Mutating a minibinder against glycine cleavage system H protein

The target is the glycine cleavage system H protein of Anaeromyxobacter dehalogenans: MEIPEDLRYTREHEWARRKGSAIVVGITDFAQQQLGDVVYVELPDVGDPVKKGESFGVVESTKAVSELFAPISGKVIEVNDPLSDAPETINEDPYEEGWMITIEPSDPKDLEALMDAAAYKAFVEEQE

The starting design is an 87-residue minibinder: RPLLDFPPPLSPEQERIADKAEAALERVRRARGGRVVAAYILGDNLYAVFDNSDDVYAFDATTGELRPFTSPKYARRLRDQYPLRNR

Modelled complex:
């Protein structure tokens, strides 16, 4: 199970990566392992508002359907459109090619409230 | 009669999940009206769509919880792929 040191994490197993003034979002290696094979993903449109803790999309695996939750509030400025045709990319490369949306945050400091890698690792290990 | 009129056959486990979900979905019908037009059993979960809403009702048979989420696209996917018989 991979947990990159430079990312921030939610209790719903999303990761957030700083990219200039923007935030890139996806789901963790742990999340994709728990979901199983992803067969469908639904993402918002560029320009859509998102609110911290509110759903921005849906993922369906061979085992379950789950909502995707925004780690911070802001506006969607980029969407990984190729995922619609190749949702298994989320399983294969969750931290790079499996990215989902890019958010222009309403408050850049909101990223600092998320778990760092050490906190997320402890959180995951206590749930096991 | 039942809200969840699945095309046969269902396994005994799927019937058990549907029976549990029926009670929870009946409360939604009483509160908001409508009828269930599509439903999908996946593992221990059931996902249902009413004719009058873009909400997807996710039922977890292990906890008995029913949680809606709004997704017009996913609701359409369920209506297209997993329609109920509804008679």
């Amino acid at each position: 199970m991979e947990i990159p040191e430079d990312l921030r994490y939610t209790r719903e197993h999303e990761w957030a990566r700083r990219k200039g003034s923007a935030i890139v979002v996806g789901i963790t290696d742990f999340a994709q392992q728990q979901l199983g094979d992803v067969v469908y993903v639904e993402l918002p449109d560029v320009g859509d508002p998102v609110k911290k803790g509110e759903s921005f999309g849906v993922v369906e695996s061979t085992k379950a359907v789950s909502e995707l939750f925004a780690p911070i509030s802001g506006k969607v400025i980029e969407v990984n459109d190729p995922l619609s045709d190749a949702p298994e990319t989320i399983n294969e490369d969750p931290y790079e090619e499996g990215w989902m949306i890019t958010i222009e945050p309403s408050d850049p400091k909101d990223l600092e409230a998320l778990m760092d890698a050490a906190a997320y690792k402890a959180f995951v290990e206590e749930q096991e | 009669r039942p809200l969840l009129d699945f095309p046969p056959p269902l396994s005994p486990e799927q019937e058990r999940i549907a029976d549990k979900a029926e009670a929870a979905l009946e409360r939604v019908r009483r509160a908001r009206g409508g009828r269930v037009v599509a439903a999908y059993i996946l593992g221990d979960n059931l996902y249902a769509v009413f004719d009058n809403s873009d909400d997807v009702y996710a039922f977890d048979a292990t906890t008995g919880e029913l949680r809606p989420f709004t997704s017009p696209k996913y609701a359409r996917r369920l209506r297209d792929q997993y329609p109920l018989r509804n008679r």

The site lies mostly on the target's strands, where Tyr40, Val58 and Val65 offer a hydrophobic surface among the acidic Glu42, Glu60 and Glu67. Beside them is a loop of Thr62, Lys63 and Ala64. The binder meets this site with Leu42, Tyr47 and Phe69 from its strands, Ser71 from a loop, and Lys73, Tyr74 and Arg77 from its second helix.

Every structure here, and every gain, loss or tie, is computed rather than measured. Each trial mutates the current lead, meaning the best binder so far, and is compared with it.

Trial 1: what do Y47F, S71R and R77L do to the starting design?

Result: They are predicted to impair binding severely, and no reliable complex emerges. Before the change, binder Tyr47 hydrogen bonds to the backbone of target Val65, Ser71 hydrogen bonds to target Glu42, and Arg77 forms a salt bridge with target Glu60. The mutations remove both hydroxyls and the charge at position 77. Losing those polar links is a plausible cause, though no single mutation can be blamed.

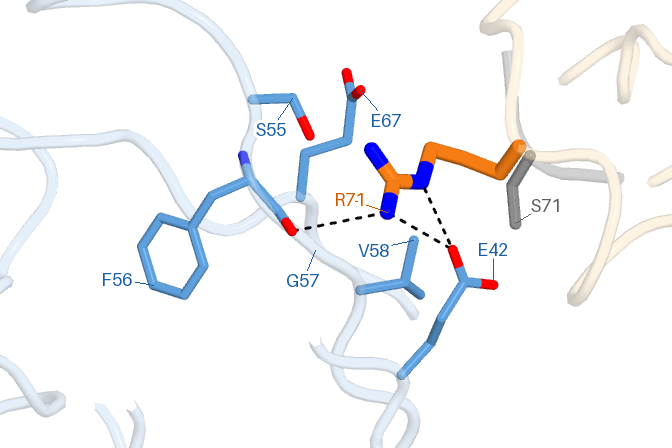
S71R near target Glu42, Val58 and Glu67, with the old side chain gray, the new one orange and target residues blue. Each close-up shows one of several predicted models, with close polar atoms joined by dashes; the description keeps to bonds found in a majority of the models.

Trial 2: how does the binder fare with R16A, I17V and D55E?

Result: It ranks about level, so the starting design stays. Positions 16 and 17 in the first helix and 55 in the third strand make no lasting contact with the target, before or after. Binder Tyr47 gains packing on target Ala64, and Phe69 on target Val65, without evident benefit.

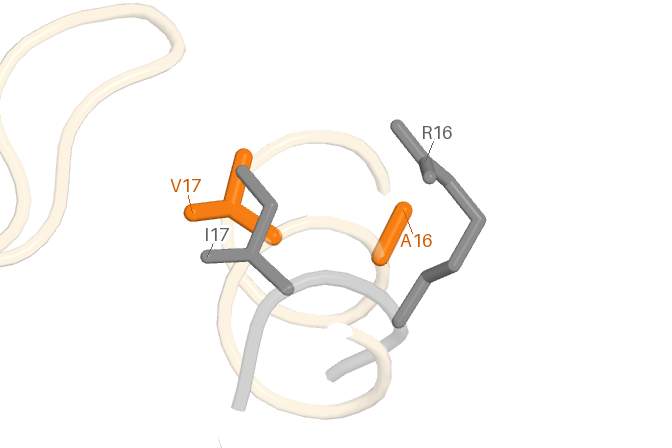
R16A and I17V, with no target residue near enough to draw.

Trial 3: what follows from L42Q, Y47M and K73N?

Result: The set is expected to reduce affinity sharply. In the first strand, Leu42 lies against target Thr62, Lys63 and Ala64, whereas glutamine keeps only Thr62 and adds a hydrogen bond to target Glu60. Met47 still meets target Val65 but lacks the backbone hydrogen bond, and Asn73 only grazes target Glu42, where lysine rested. Binder Tyr74 also loses packing on target Glu60 and Val65. The new hydrogen bond apparently cannot make up for the looser fit.

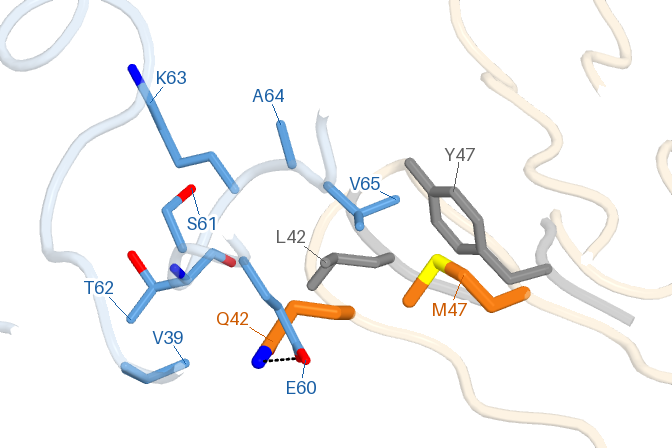
L42Q and Y47M beside the target stretch from Glu60 to Val65.

Trial 4: what happens with Y40R, L42F and F69R?

Result: The variant ranks far lower, and its placement on the target is uncertain. In the current lead, binder Tyr40 brushes target Glu60, Leu42 fits against the target loop, and Phe69 in the fourth strand covers target Val58 and Glu67. Arginines might seem suited to an acidic site, but trading rings for flexible charges while enlarging position 42 may spoil the shape of this face.

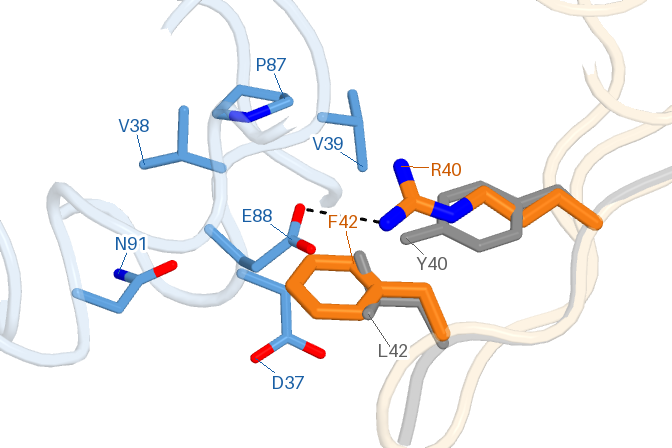
L42F and Y40R, with the old binder laid onto the new pose, near target Asp37, Val38, Val39 and Glu88.

Trial 5: what does Y40L do alone?

Result: It is predicted to improve binding, and the variant becomes the current lead. Leucine in this first-strand position only skims target Glu60, as tyrosine did, while binder Tyr47 gains packing on target Ala64. That same contact brings no benefit in trial 2, so the contacts do not readily explain the gain.

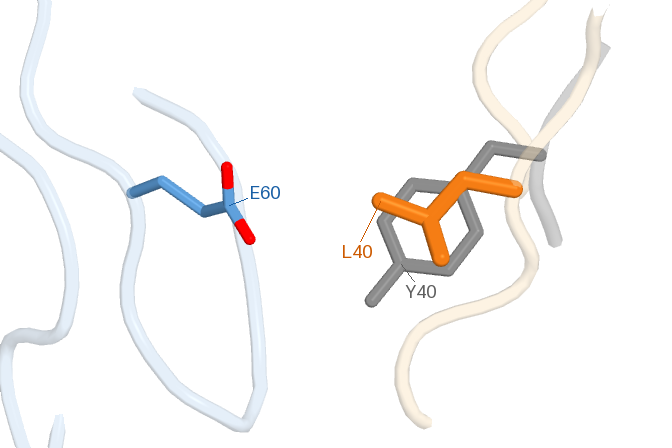
Y40L next to target Glu60.

Trial 6: how do E22Y, R32K and R67K affect the design?

Result: Predicted binding is essentially unchanged, and the mutations are not kept. Positions 22 and 32 in the first helix and 67 in the fourth strand have no steady partner on the target with either side chain.

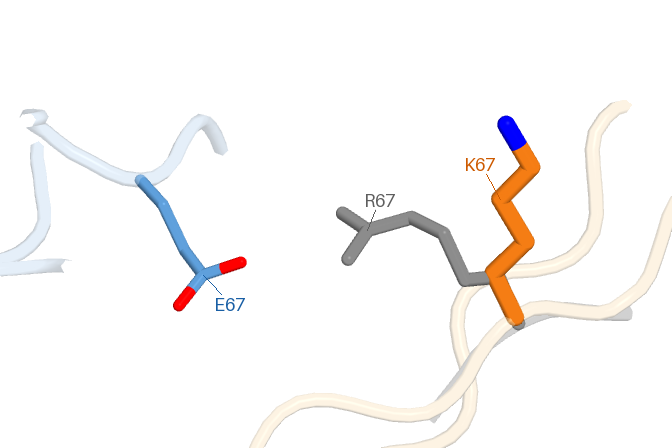
R67K and target Glu67.

Trial 7: what comes of F69V?

Result: This mutation is expected to hurt a great deal. Both phenylalanine and valine pack against target Glu67, so the contact partner alone does not explain the drop. A likely reading is that a broad, flat ring covers surface that a short, branched side chain cannot reach.

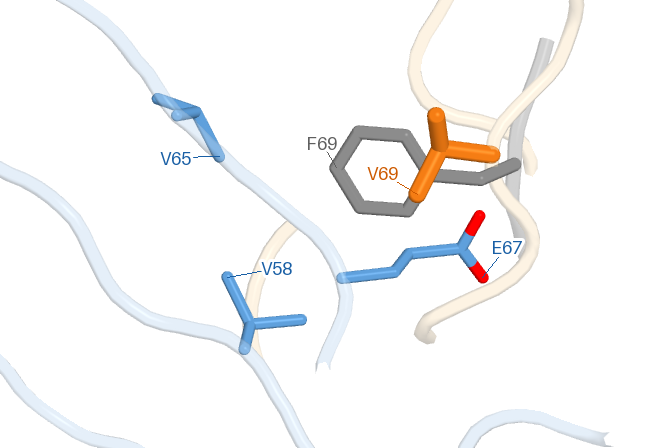
F69V with target Val58, Val65 and Glu67.

Trial 8: where do L40R, R67V and Y74F leave the binder?

Result: It ranks much lower, with no dependable bound arrangement. Binder Leu40 and Arg67 have little or no contact to lose. Tyr74, however, nestles against target Tyr40, Val58, Glu60 and Val65, and hydrogen bonds to Glu60. Phenylalanine lacks the hydroxyl for that bond, which may matter, but Arg40 also appears in trial 4 and remains a suspect.

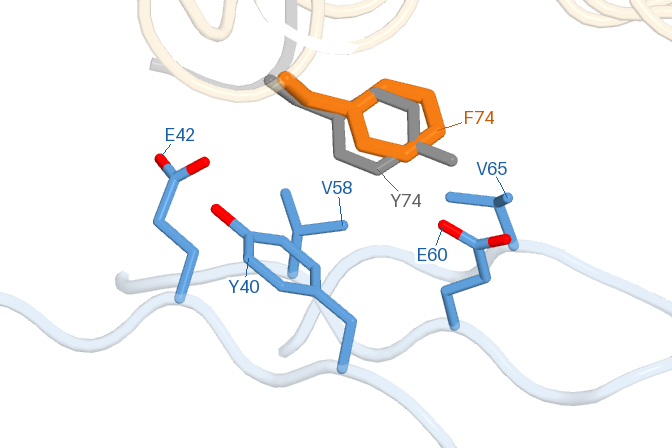
Y74F among target Tyr40, Glu42, Val58, Glu60 and Val65.

Trial 9: what is the effect of L42Q, R67T and Y74S?

Result: A large loss of affinity is expected, and the binder cannot be placed with confidence. Serine removes the ring that Tyr74 sets on the target's hydrophobic patch, and glutamine puts a polar group where Leu42 meets target Lys63 and Ala64. Either seems a likelier cause than the change at Arg67, which has no stable contact.

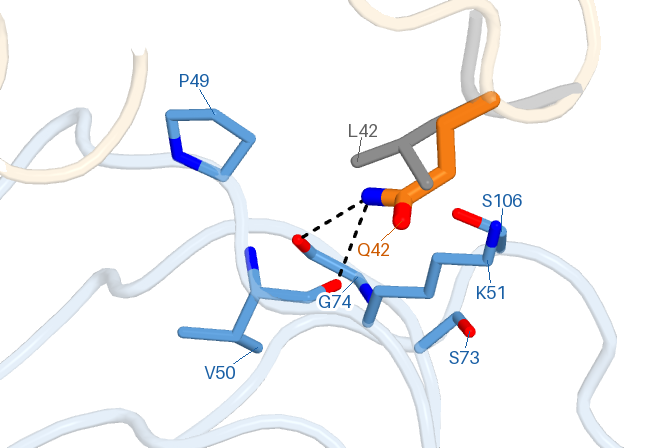
L42Q, with the old binder laid onto the new pose, near target Pro49, Val50 and Lys51.

Trial 10: how does the design respond to Y47A?

Result: It ranks about the same, and the current lead keeps its tyrosine. Alanine in this second-strand position gives up the packing on target Ala64 and the backbone hydrogen bond to target Val65, which it now hardly reaches. Neighbours may compensate: binder Leu42, Asn45 and Phe69 gain packing on target Val65, Ala64 and Val58, respectively. Losing Tyr47 is therefore probably not enough to explain trials 1 and 3.

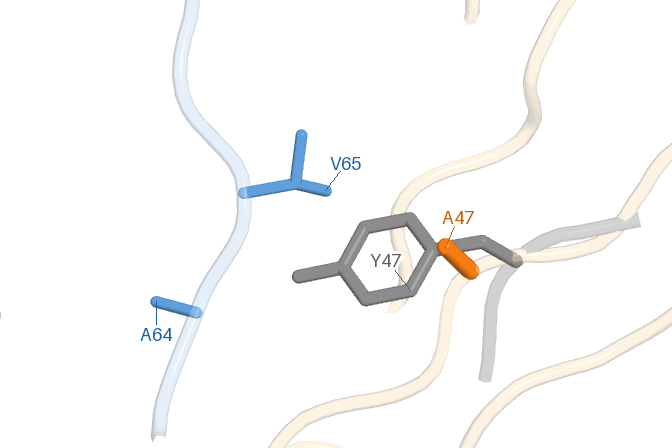
Y47A beside target Ala64 and Val65.

Trial 11: what does Y74F do by itself?

Result: It is predicted to impair binding greatly. Phenylalanine keeps the same packing partners and the hydrogen bond from its backbone to target Glu42, but loses the bond to target Glu60. Elsewhere, binder Asn45 loses a hydrogen bond to the backbone of target Lys63, and Tyr47 parts from target Ala64. Binder Tyr82 picks up a bond to Glu60 without rescuing the design. Since only a hydroxyl is removed, its bond from position 74 probably helps hold the interface in register.

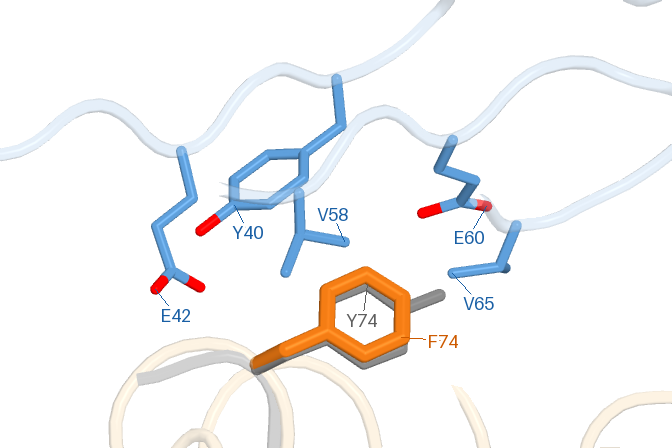
Y74F with target Glu60 and nearby Tyr40, Glu42, Val58 and Val65.

Trial 12: what do P8V, G43E and K73R bring?

Result: Together they are expected to enhance affinity, and all three enter the current lead. Loop residue Glu43 packs against target Lys63, which glycine scarcely reached, placing an acid near a positive charge. Arg73 keeps lysine's contact with target Glu42, and the longer residue adds a hydrogen bond to the backbone of target Leu43. Binder Tyr82 also bonds to target Glu60, while loop position 8 stays out of contact. Positions 43 and 73 are the likely contributors, but neither is tested alone.

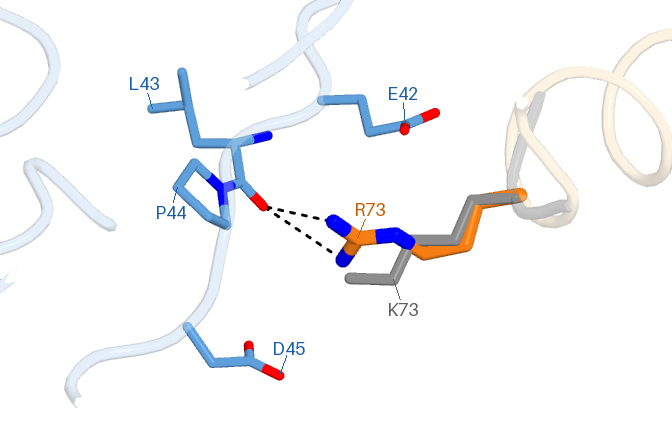
K73R alongside target Glu42, Leu43, Pro44 and Asp45.

Trial 13: what happens with P2V?

Result: No real change in affinity is predicted, so the current lead stands. Neither proline nor valine engages the target from this loop near the binder's N terminus.

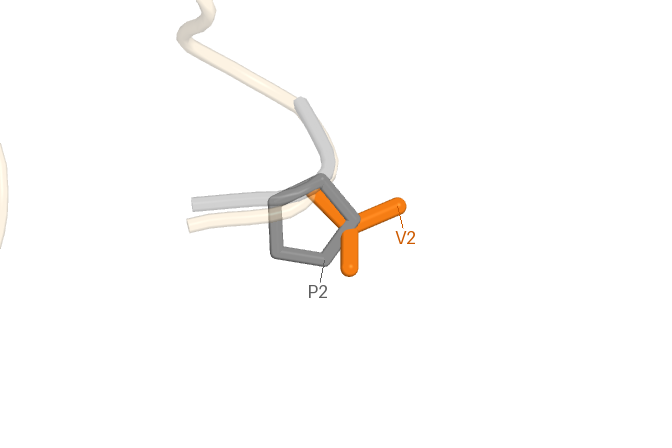
P2V, with no target residue close enough to show.

Trial 14: how do L3N, L40K and R73K play out?

Result: They are expected to hurt slightly and are set aside. Lys40 turns a glancing contact with target Glu60 into a salt bridge, and binder Leu42 and Phe69 gain packing. Against that, Lys73 loses the hydrogen bond to the backbone of target Leu43, and binder Tyr82 loses its bond to Glu60. Loop position 3 stays uninvolved. The outcome fits a preference for Arg73, Leu40 or both, and shows that an added salt bridge does not guarantee a higher rank.

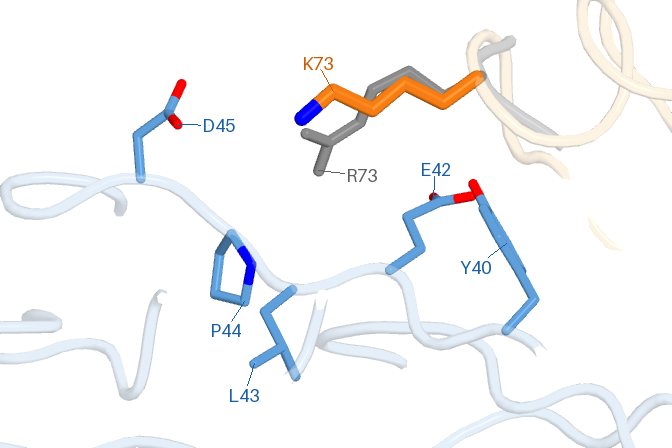
R73K near target Tyr40, Glu42, Leu43 and Pro44.

Trial 15: what results from Y47V, Y74K and R77I?

Result: The design ranks far lower and yields no trustworthy complex. Binder Tyr74 and Arg77 both lean on target Tyr40 and bond to target Glu60. Lysine lacks the ring and hydroxyl of the first, and isoleucine lacks the charge of the second. Valine cannot repeat Tyr47's hydrogen bond to target Val65 either, but the tolerance for alanine there points toward the helix mutations.

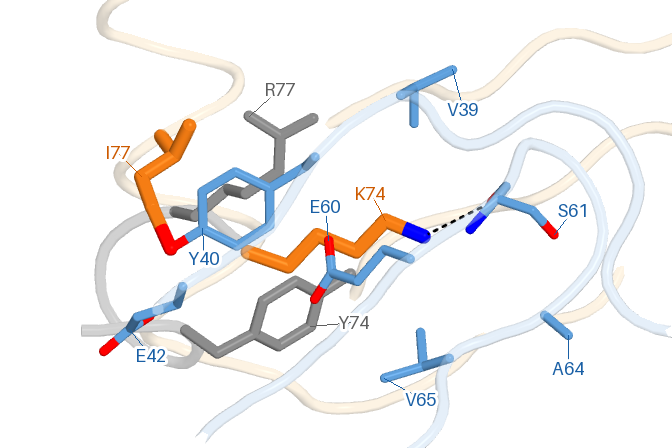
Y74K and R77I with target Tyr40, Glu42, Glu60 and Val65.

Trial 16: how does the binder fare with P2V, A31E and Y82H?

Result: The set is expected to help slightly and is carried forward. Positions 2 and 31, the latter in the first helix, make no steady contact in either form. In its loop, His82 drops tyrosine's hydrogen bond to target Glu60, while binder Phe69 gains packing on target Val65. P2V alone is neutral, and the contacts give no clear account of this small gain.

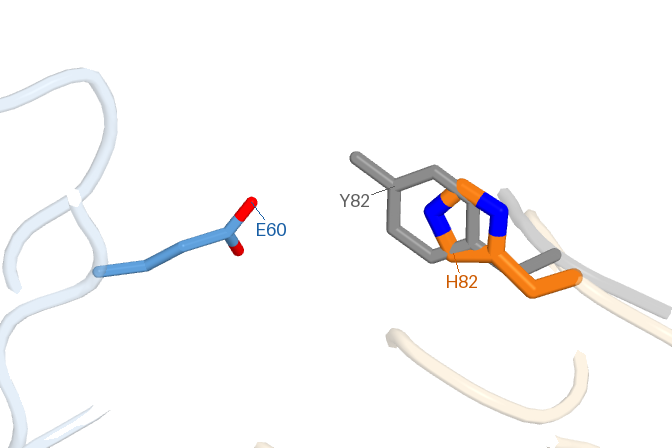
Y82H and target Glu60.

The best design overall carries P2V, P8V, A31E, Y40L, G43E, K73R and Y82H. It ranks far higher than the start, and its interface is predicted with confidence.

Its sequence is: RVLLDFPVPLSPEQERIADKAEAALERVRRERGGRVVAALILEDNLYAVFDNSDDVYAFDATTGELRPFTSPRYARRLRDQHPLRNR

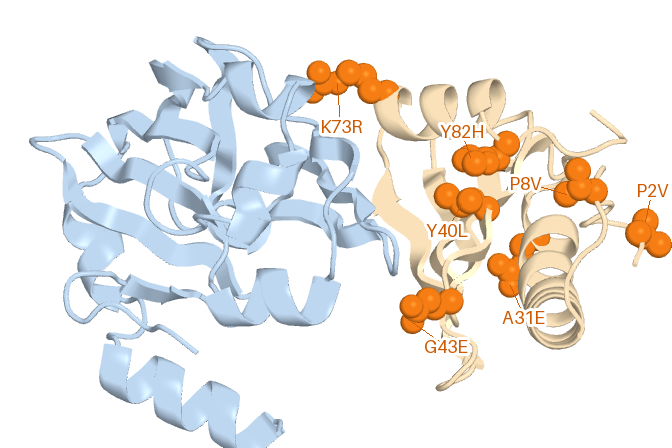
The whole final complex, with the target pale blue, the binder pale orange and side chains that differ from the start as orange spheres.

Against this target, the predictions most clearly favor two aromatic residues on the binder. Position 74 calls for tyrosine, with its ring on target Tyr40, Val58 and Val65 and its hydroxyl bonded to target Glu60. Position 69 does much better with phenylalanine, lying over target Val65 and Glu67, than with valine. At the margin, binder position 40 prefers leucine to tyrosine, while position 47 tolerates alanine despite tyrosine's many contacts.

Support for the surrounding positions is less direct, since they change only in groups. The favored design sets a nonpolar Leu42 and an acidic Glu43 against the target's Lys63 loop, where the untested Asn45 adds a backbone hydrogen bond. It offers a small hydroxyl-bearing Ser71 to target Glu42, a long basic Arg73 to target Glu42 and the Leu43 backbone, and a positive Arg77 to target Glu60. The predictions argue against removing the Tyr74 hydroxyl or shrinking Phe69 and, more tentatively, against making position 42 polar, putting a positive charge at position 40, or replacing Arg77 with a hydrophobic residue.